# Substitutions in a minibinder against a Variovorax monooxygenase family protein

The target was an antibiotic biosynthesis monooxygenase family protein from Variovorax.

Target sequence: MIVEVAEFRVKAEDHAEFGKALATGVEKFLSRSRGYRSHRILGGIESLGRYLLVVQWESVEDHMHGFRGGPTFADWRAIISPFFVQPPKMEHFAISDES

Starting minibinder: LRPLTMADFKRVLRYAREFAAQGGEGPSPRATLERLLAFMRRRGAPLLARLFRRWLEEEFDDPLEYFRQFWAVARYQAAREAAARRSGRPPHR

Predicted starting complex, target first:
């Protein structure tokens, strides 16, 4: 089990529209990838146009090869990347307070 | 060259964990990548090293940033494996 946290920056005026696009991309592509376990989408309150996508994966291989190197990654990026004002920032985390 | 399969990726990650356990990291992501690939060639996996390099360059807009993240995960996994051996606990699951 590993956690991915991706930060997205979009125009403040696109905050609501991007939230919907991100949810659509998760529903259509991300959540159907092998090893996907769960997700949360966090919209910024102080910083409109800021989003965090938190995803739990069964393994790092499922995320880094299966999804990021897989056949639907381009389709996923096509939904969300038109909004980006800068490249997304992504890192992996271990859950420190349960295991 | 054929695509890098999940099985190939797992093999590269295993080499990366072994290399990380030996303190193999370089001063930059690029240097670390080149050292890992050289390590894999010395271990008899020159084709796998070529597949991994090409996959990075073809699949990602920023191959070195992807590799930085890959390497950080390999280091983390190597440290967990070492801790598990010291505790006598079975390796991961």
């Amino acid at each position: 089990m590993i956690v991915e946290v991706a930060e997205f920056r979009v125009k403040a005026e696109d905050h609501a529209e991007f939230g919907k696009a991100l949810a659509t991309g998760v529903e259509k592509f991300l959540s159907r990838s092998r090893g996907y376990r769960s997700h949360r989408i966090l919209g910024g309150i102080e910083s409109l146009g800021r989003y965090l996508l938190v995803v739990q994966w069964e393994s790092v291989e499922d995320h880094m090869h299966g999804f990021r190197g897989g056949p639907t990654f381009a389709d996923w990026r096509a939904i969300i990347s038109p909004f980006f004002v800068q490249p997304p920032k992504m890192e992996h985390f271990a859950i420190s307070d349960e295991s | 060259l054929r695509p890098l399969t999940m099985a190939d990726f797992k093999r590269v990650l295993r080499y990366a964990r072994e290399f990380a356990a030996q303190g193999g990291e370089g001063p930059s992501p690029r240097a670390t990548l080149e050292r890992l690939l050289a390590f894999m060639r010395r271990r008899g996996a020159p084709l796998l090293a070529r597949l991994f390099r090409r996959w990075l360059e073809e699949e990602f807009d920023d191959p070195l940033e992807y590799f930085r993240q890959f390497w950080a995960v390999a280091r983390y996994q190597a440290a967990r494996e070492a801790a598990a051996r010291r505790s006598g606990r079975p390796p991961h699951r």

All structures and binding changes described here came from a structure prediction model's assessment of each variant's interface, and none was measured.

## Step 1: K10S and M40I

Together, K10S and M40I improved predicted binding. In the binder's first helix, K10 had only packed against target E61, whereas serine both packed and formed a hydrogen bond with it. Nearby, binder F9 gained target M64, L13 shifted from target E61 to V60, and M6 lost target H65. Position 40, in helix 2, made no stable contact with either side chain. The new hydrogen bond was the likelier explanation, although the substitutions were not tested separately. Both entered the working design.

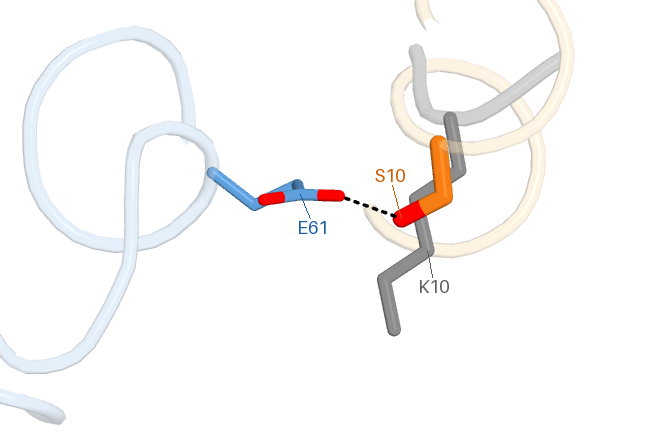
K10S beside target E61, with the old side chain in gray, the new one in orange and the target in blue. Each close-up shows one of several predicted models, with close polar atoms joined by dashes; the description keeps to bonds found in a majority of the models.

## Step 2: F70M

F70M was predicted to be deleterious. The phenylalanine in helix 4 had only grazed target M64, while methionine packed against it, and binder L13 regained target E61. These added contacts did not explain the loss, though the flexible methionine may have supported the binder's own fold less well than a ring. F70 was retained.

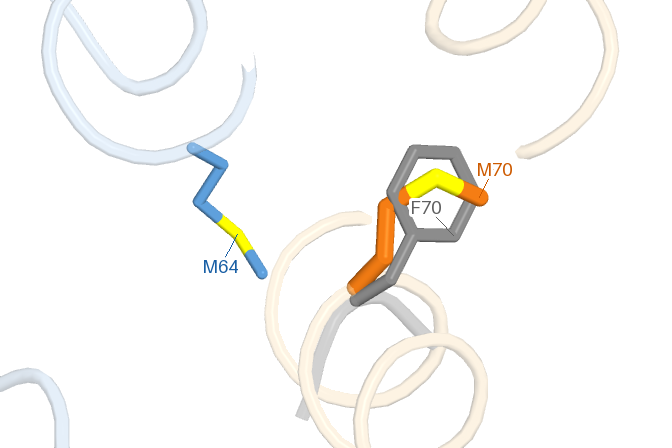
F70M next to target M64.

## Step 3: V73R

With V73R, predicted affinity fell sharply. The valine, also in helix 4, had rested on a largely nonpolar patch formed by target I2, V60 and H92. With arginine there, the model could not place the binder with confidence. A long, charged side chain probably could not be buried on that surface, and the valine stayed.

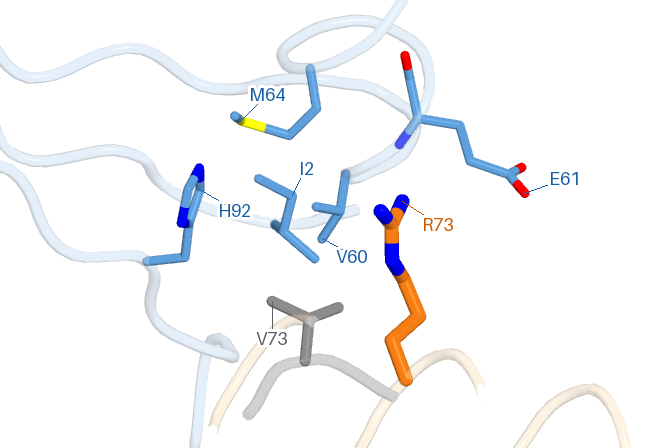
V73R among target I2, V60, E61, M64 and H92.

## Step 4: H92F

Replacing the binder's own H92 with phenylalanine left predicted binding essentially unchanged. Neither ring made a lasting contact from this position in the C-terminal loop, so the extra hydrophobicity apparently had nothing to act on. The substitution was not kept.

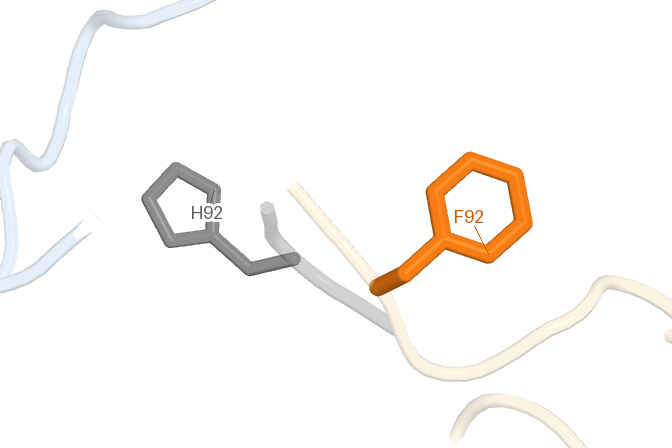
Binder H92F, with the old binder laid onto the new pose and no target residue near enough to draw.

## Step 5: M6Q and R80S

The pair M6Q and R80S was predicted to be neutral. In helix 1, glutamine preserved the methionine's packing on target E61 and added a hydrogen bond to target D62. In helix 4, serine gave up the arginine's marginal contact with target S99. Either both changes mattered little or they offset each other, and neither was adopted.

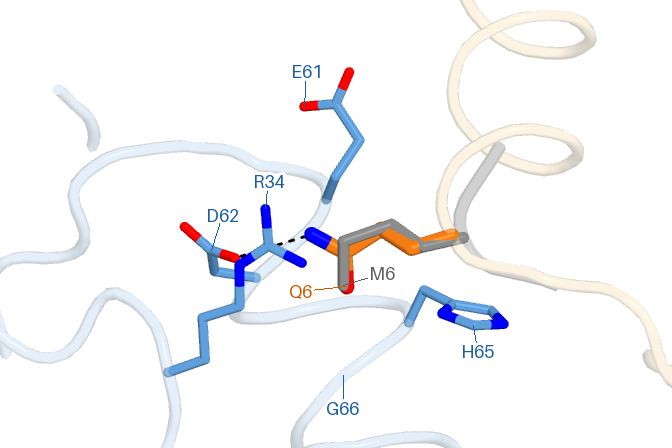
M6Q near target R34, E61, D62 and H65.

## Step 6: S10K and V73L

S10K with V73L made the binder less likely to bind, by the model. Restoring lysine removed the hydrogen bond to target E61, and the contacts of binder M6 with target H65 and of L13 with target E61 returned. Leucine at 73 kept the valine's partners and also reached target M64. The result fitted a preference for serine at 10, but the leucine could have contributed. Both were discarded.

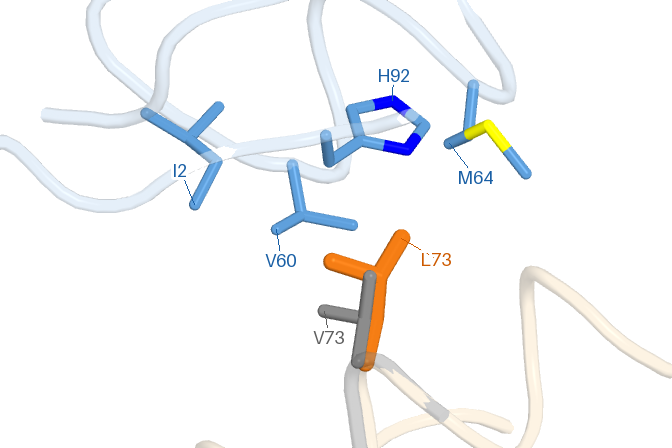
V73L against target I2, V60, M64 and H92.

## Step 7: E59K

Predicted affinity rose with E59K. The glutamate, in the loop after helix 3, had made only glancing contact with target G69. Lysine packed on that glycine and formed a hydrogen bond to its backbone, something an amine can do with a carbonyl and a carboxylate cannot. Removing a negative charge near target R68 was unlikely to be an electrostatic gain, so the closer fit seemed the better explanation. Although binder F9 lost target M64, K59 joined the working design.

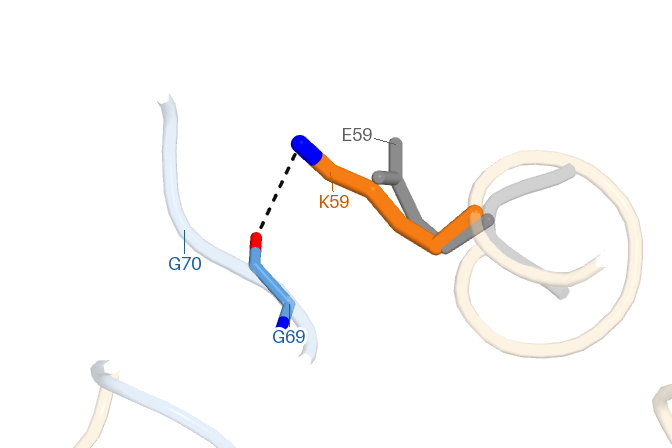
E59K beside target G69 and G70.

## Step 8: T5S and F9V

T5S and F9V together were predicted to be strongly deleterious, and no reliable pose emerged. T5, just before helix 1, had formed a hydrogen bond to target H65 through its backbone, which serine could in principle still do. F9 had packed against target E61 and H65, and valine offered much less reach and surface. Loss of the ring was therefore the more plausible cause, though it was not isolated. The working design kept both original residues.

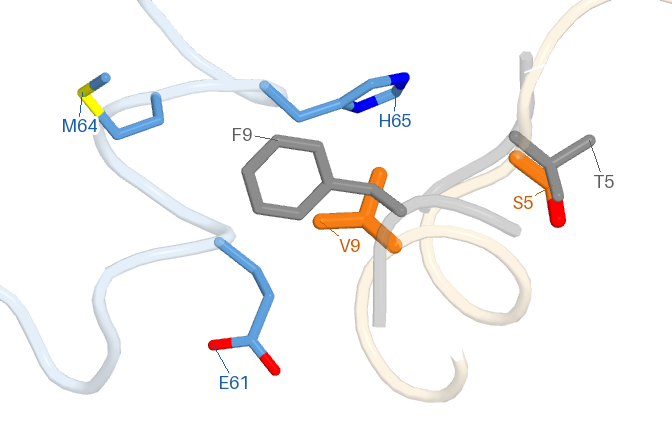
F9V and T5S near target E61, M64 and H65.

## Step 9: K59L and V73L

Combining K59L with V73L made no appreciable difference to predicted binding. Leucine at 59 still packed on target G69 but could not form the backbone hydrogen bond. Leucine at 73 added target I2 and M64 to its contacts with V60 and H92, and binder F9 regained target M64. Better packing may have compensated for the missing bond, or the bond may have been dispensable. The tolerance of L73 here also pointed toward S10K as the problem in step 6. The pair was not carried forward.

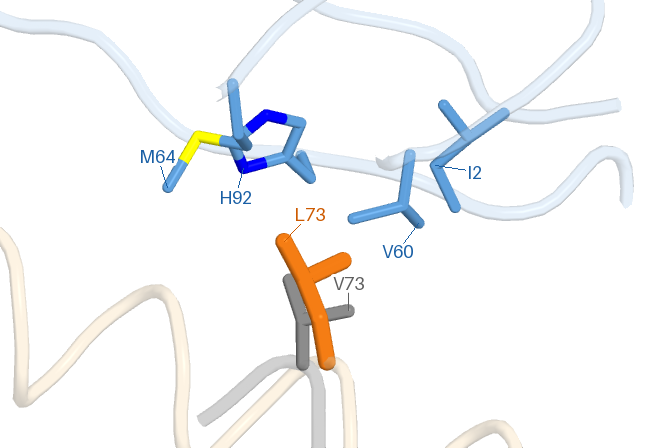
V73L on the patch of target I2, V60, M64 and H92.

## Step 10: Y15F and Q69E

Predicted binding was reduced by Y15F and Q69E. Position 15, in helix 1, had no persistent target contact before or after. Q69, in helix 4, had formed hydrogen bonds with target R68 and the backbone of target M90. Glutamate made a salt bridge with R68 but lost the M90 bond, and binder F9 picked up target M64. An amide can both donate and accept hydrogen bonds, which probably suited this site better than a charge. Neither substitution was kept.

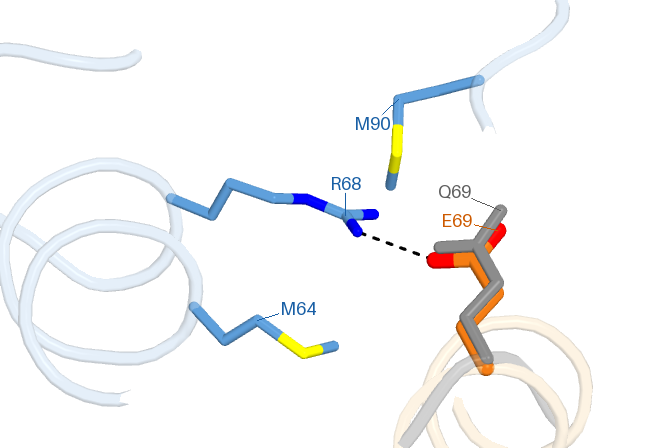
Q69E with target M64, R68 and M90.

## Step 11: D61S and Y76R

D61S with Y76R caused a large drop in predicted affinity. Binder position 61, in the loop before helix 4, had no stable contact in either form. Y76, in helix 4, had packed on target A94, whereas arginine turned to target E91 and formed a salt bridge. Binder F9 and W55 gained packing, but L13 lost target V60 and Q69 lost its bond to target M90. The new charge pair may have drawn helix 4 out of position, although a cost from D61S could not be excluded. The working design stood.

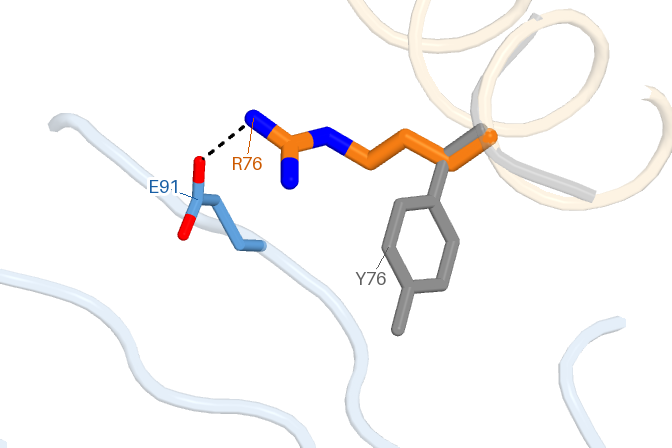
Y76R and target E91, with the old binder laid onto the new pose.

## Step 12: K59L and D61W

By the model, K59L with D61W made binding much less likely. L59 lost the lysine's hold on target G69 and only brushed target R68. The tryptophan packed on target R77, P87 and P88, while neighboring binder F60 moved from target R68 to R77, and F9 and W55 gained packing. Since K59L had been tolerated in step 9, suspicion fell on the bulky tryptophan, which may have distorted the loop and also removed an acid near the target's arginines. Both were dropped.

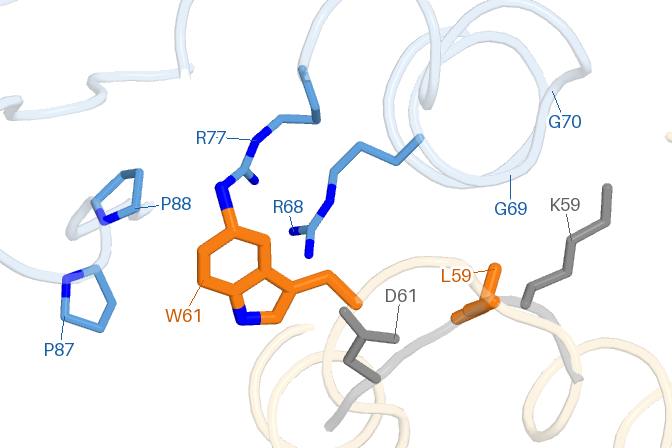
D61W and K59L near target R68, G69, R77, P87 and P88.

## Step 13: W55F and K59L

W55F with K59L was predicted to be beneficial. In helix 3, the tryptophan had packed on target H65, and the smaller phenylalanine covered both H65 and G69. L59 made only light contact with target R68 and G69, yet the loop around it engaged a new surface. Binder F60 left target R68 for F73, A74 and R77, and binder D61 formed salt bridges with target R68 and R77. F9 regained target M64, while L13 loosened from target V60. The smaller ring may have let this region settle closer, but W55F was never tested alone. Both substitutions passed into the working design.

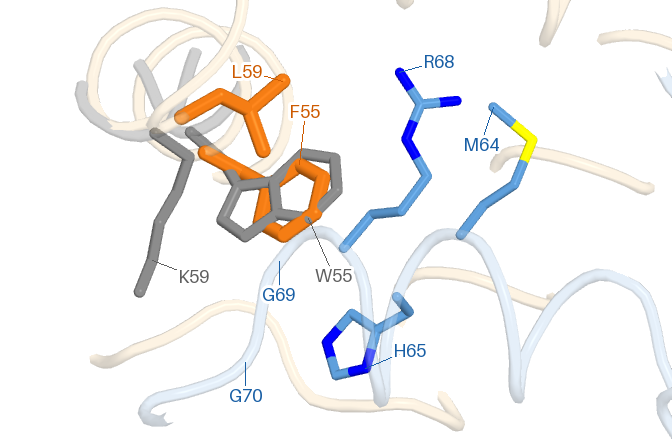
W55F and K59L alongside target M64, H65, R68 and G69.

## Step 14: Y66F and R89K

Predicted affinity fell with Y66F and R89K. Phenylalanine at 66, in helix 4, kept the tyrosine's packing on target M64 and R68 but lacked the hydroxyl that had bonded to the M64 backbone. The salt bridge from binder D61 to target R68 also disappeared. Position 89, in the C-terminal loop, stayed clear of the target, making the hydroxyl the likelier source of the difference. The pair was set aside.

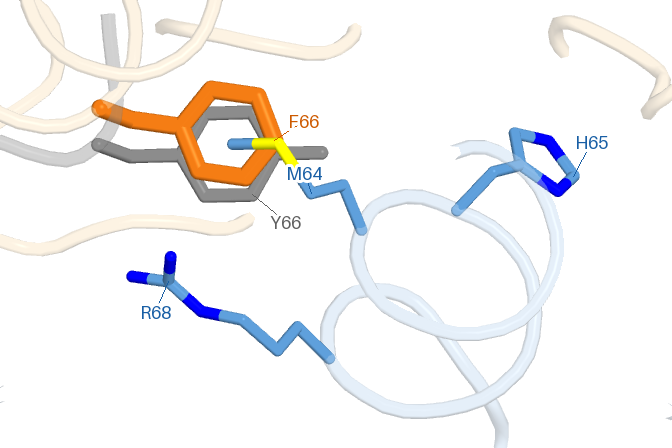
Y66F beside target M64, H65 and R68.

## Step 15: L13A and F55L

L13A and F55L greatly reduced predicted binding. Leucine at 55 held target H65 but no longer reached G69. L13, in helix 1, had only skimmed target V60 and E61, and alanine kept just a slight contact with E61. Binder L4 and M6 gained packing on target H65, while S10 lost both its hydrogen bond and its packing with target E61. This suggested that helix 1 had shifted, perhaps for want of support from L13. Neither change was retained.

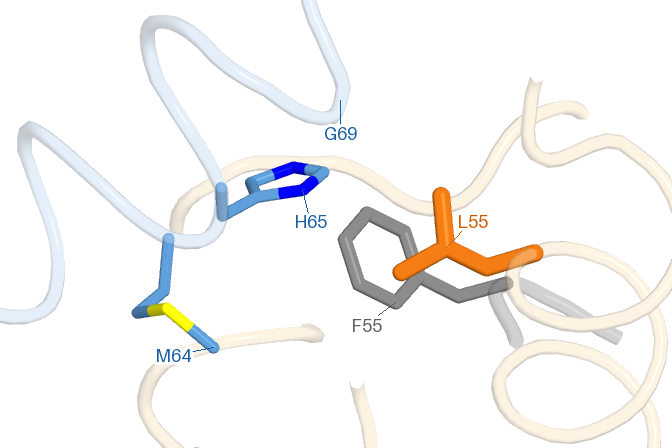
F55L near target M64, H65 and G69.

## Step 16: Q69E and P90R

The model judged Q69E with P90R strongly deleterious. Glutamate again formed a salt bridge with target R68 and lost the glutamine's hydrogen bond and packing with target M90. Binder F60 retreated from target F73, A74 and R77 to R68, and L59 packed on target G69. Binder position 90, in the C-terminal loop, made no stable contact with either residue. Two unfavorable pairs now shared Q69E, strengthening the case for glutamine, though removing the proline may have added to the cost. The working design remained as it was.

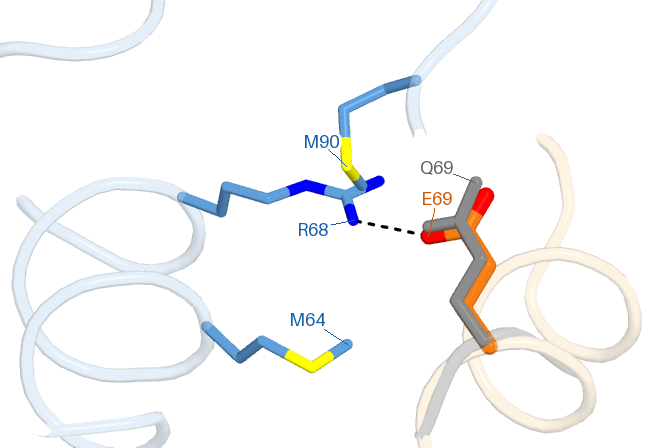
Q69E near target M64, R68 and M90.

## Step 17: M6L and F9Y

With M6L and F9Y, the binder was less likely to bind in the model. Leucine at 6 extended its packing from target E61 to R34 and H65, but tyrosine at 9 lost target M64. Binder S10 stopped packing on target E61, and F60 slipped from target F73 and A74 back to R68, although L13 and L59 gained contacts. The added hydroxyl may have fitted poorly beside the nonpolar M64, but the two substitutions could not be disentangled. Both were rejected.

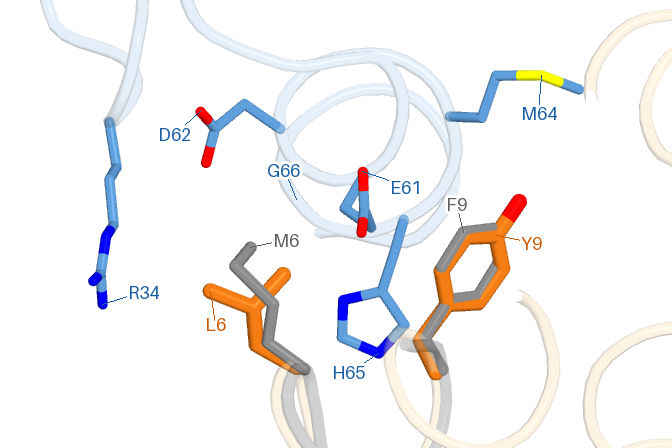
M6L and F9Y among target R34, E61, M64 and H65.

## Step 18: L4H and M6S

L4H and M6S lowered predicted affinity. Histidine at 4, in the N-terminal loop, preserved the hydrogen bond to target H65, as expected for a bond made by the binder's backbone. Serine at 6 scarcely reached target E61 and H65, where methionine had packed on E61. Given the tolerance of glutamine in step 5, length may have mattered more than hydrophobicity at 6, though L4H could have shared the blame. Neither was adopted.

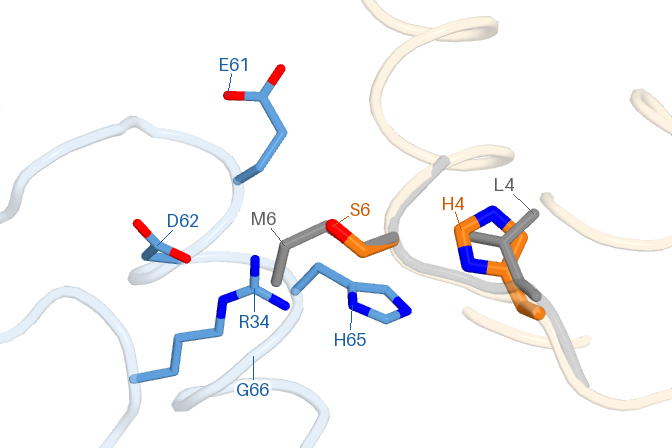
M6S and L4H near target R34, E61, D62 and H65.

## Step 19: F55L

On its own, F55L reduced predicted binding. Leucine again kept target H65 and lost G69, and binder S10 stopped packing on target E61. New contacts of binder M6 with target H65 and F70 with target M64 did not compensate. A flat ring probably lay better across the histidine and glycine than a branched chain. The loss was smaller than in step 15, implying that L13A had carried its own cost there. F55 stayed.

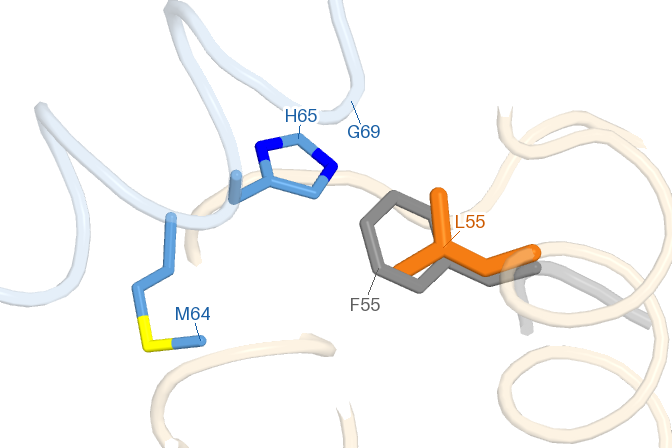
F55L against target M64, H65 and G69.

## The final design

The best design was the one from step 13, carrying K10S, M40I, W55F and E59L relative to the start. Its predicted binding was much improved, and its interface was modelled with confidence.

Final sequence: LRPLTMADFSRVLRYAREFAAQGGEGPSPRATLERLLAFIRRRGAPLLARLFRRFLEELFDDPLEYFRQFWAVARYQAAREAAARRSGRPPHR

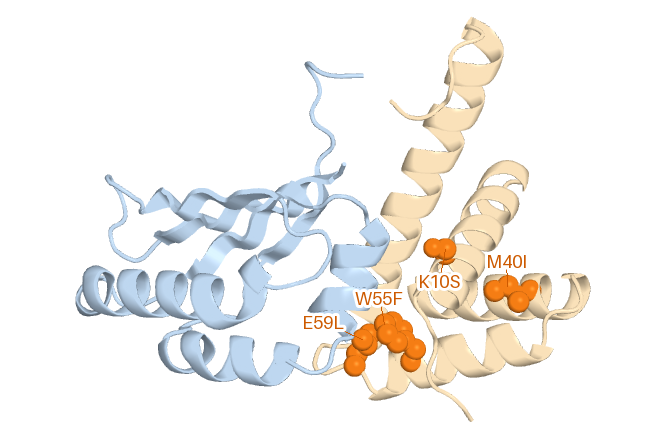
The final complex, with the target in pale blue, the binder in pale orange and the side chains that differ from the start as orange spheres.

## What the predictions favored

The interface centered on the target's helical stretch from V60 to G69. The predictions favored phenylalanine at binder positions 9 and 55 around target H65, with binder L4 bonding to that histidine through its backbone. Near target E61, they favored a small hydrogen-bonding serine at 10, a long side chain at 6 and a supporting leucine at 13.

Along helix 4, the preferred residues were Y66 and Q69, whose side chains could bond to the backbone of target M64 and M90. A modest aliphatic residue at 73 suited target I2, V60 and H92, and Y76 covered target A94. In the preceding loop, F60 packed on target F73, A74 and R77, and D61 paired with target R68 and R77. Position 59 accepted lysine or leucine, depending on its neighbors.

The model disfavored arginine at 73, leucine at 55 and methionine at 70, each tested alone. Paired substitutions also argued, less directly, against valine or tyrosine at 9, tryptophan at 61, phenylalanine at 66, glutamate at 69 and arginine at 76. New salt bridges were poor predicted trades wherever they displaced existing packing or a hydrogen bond to the target's backbone.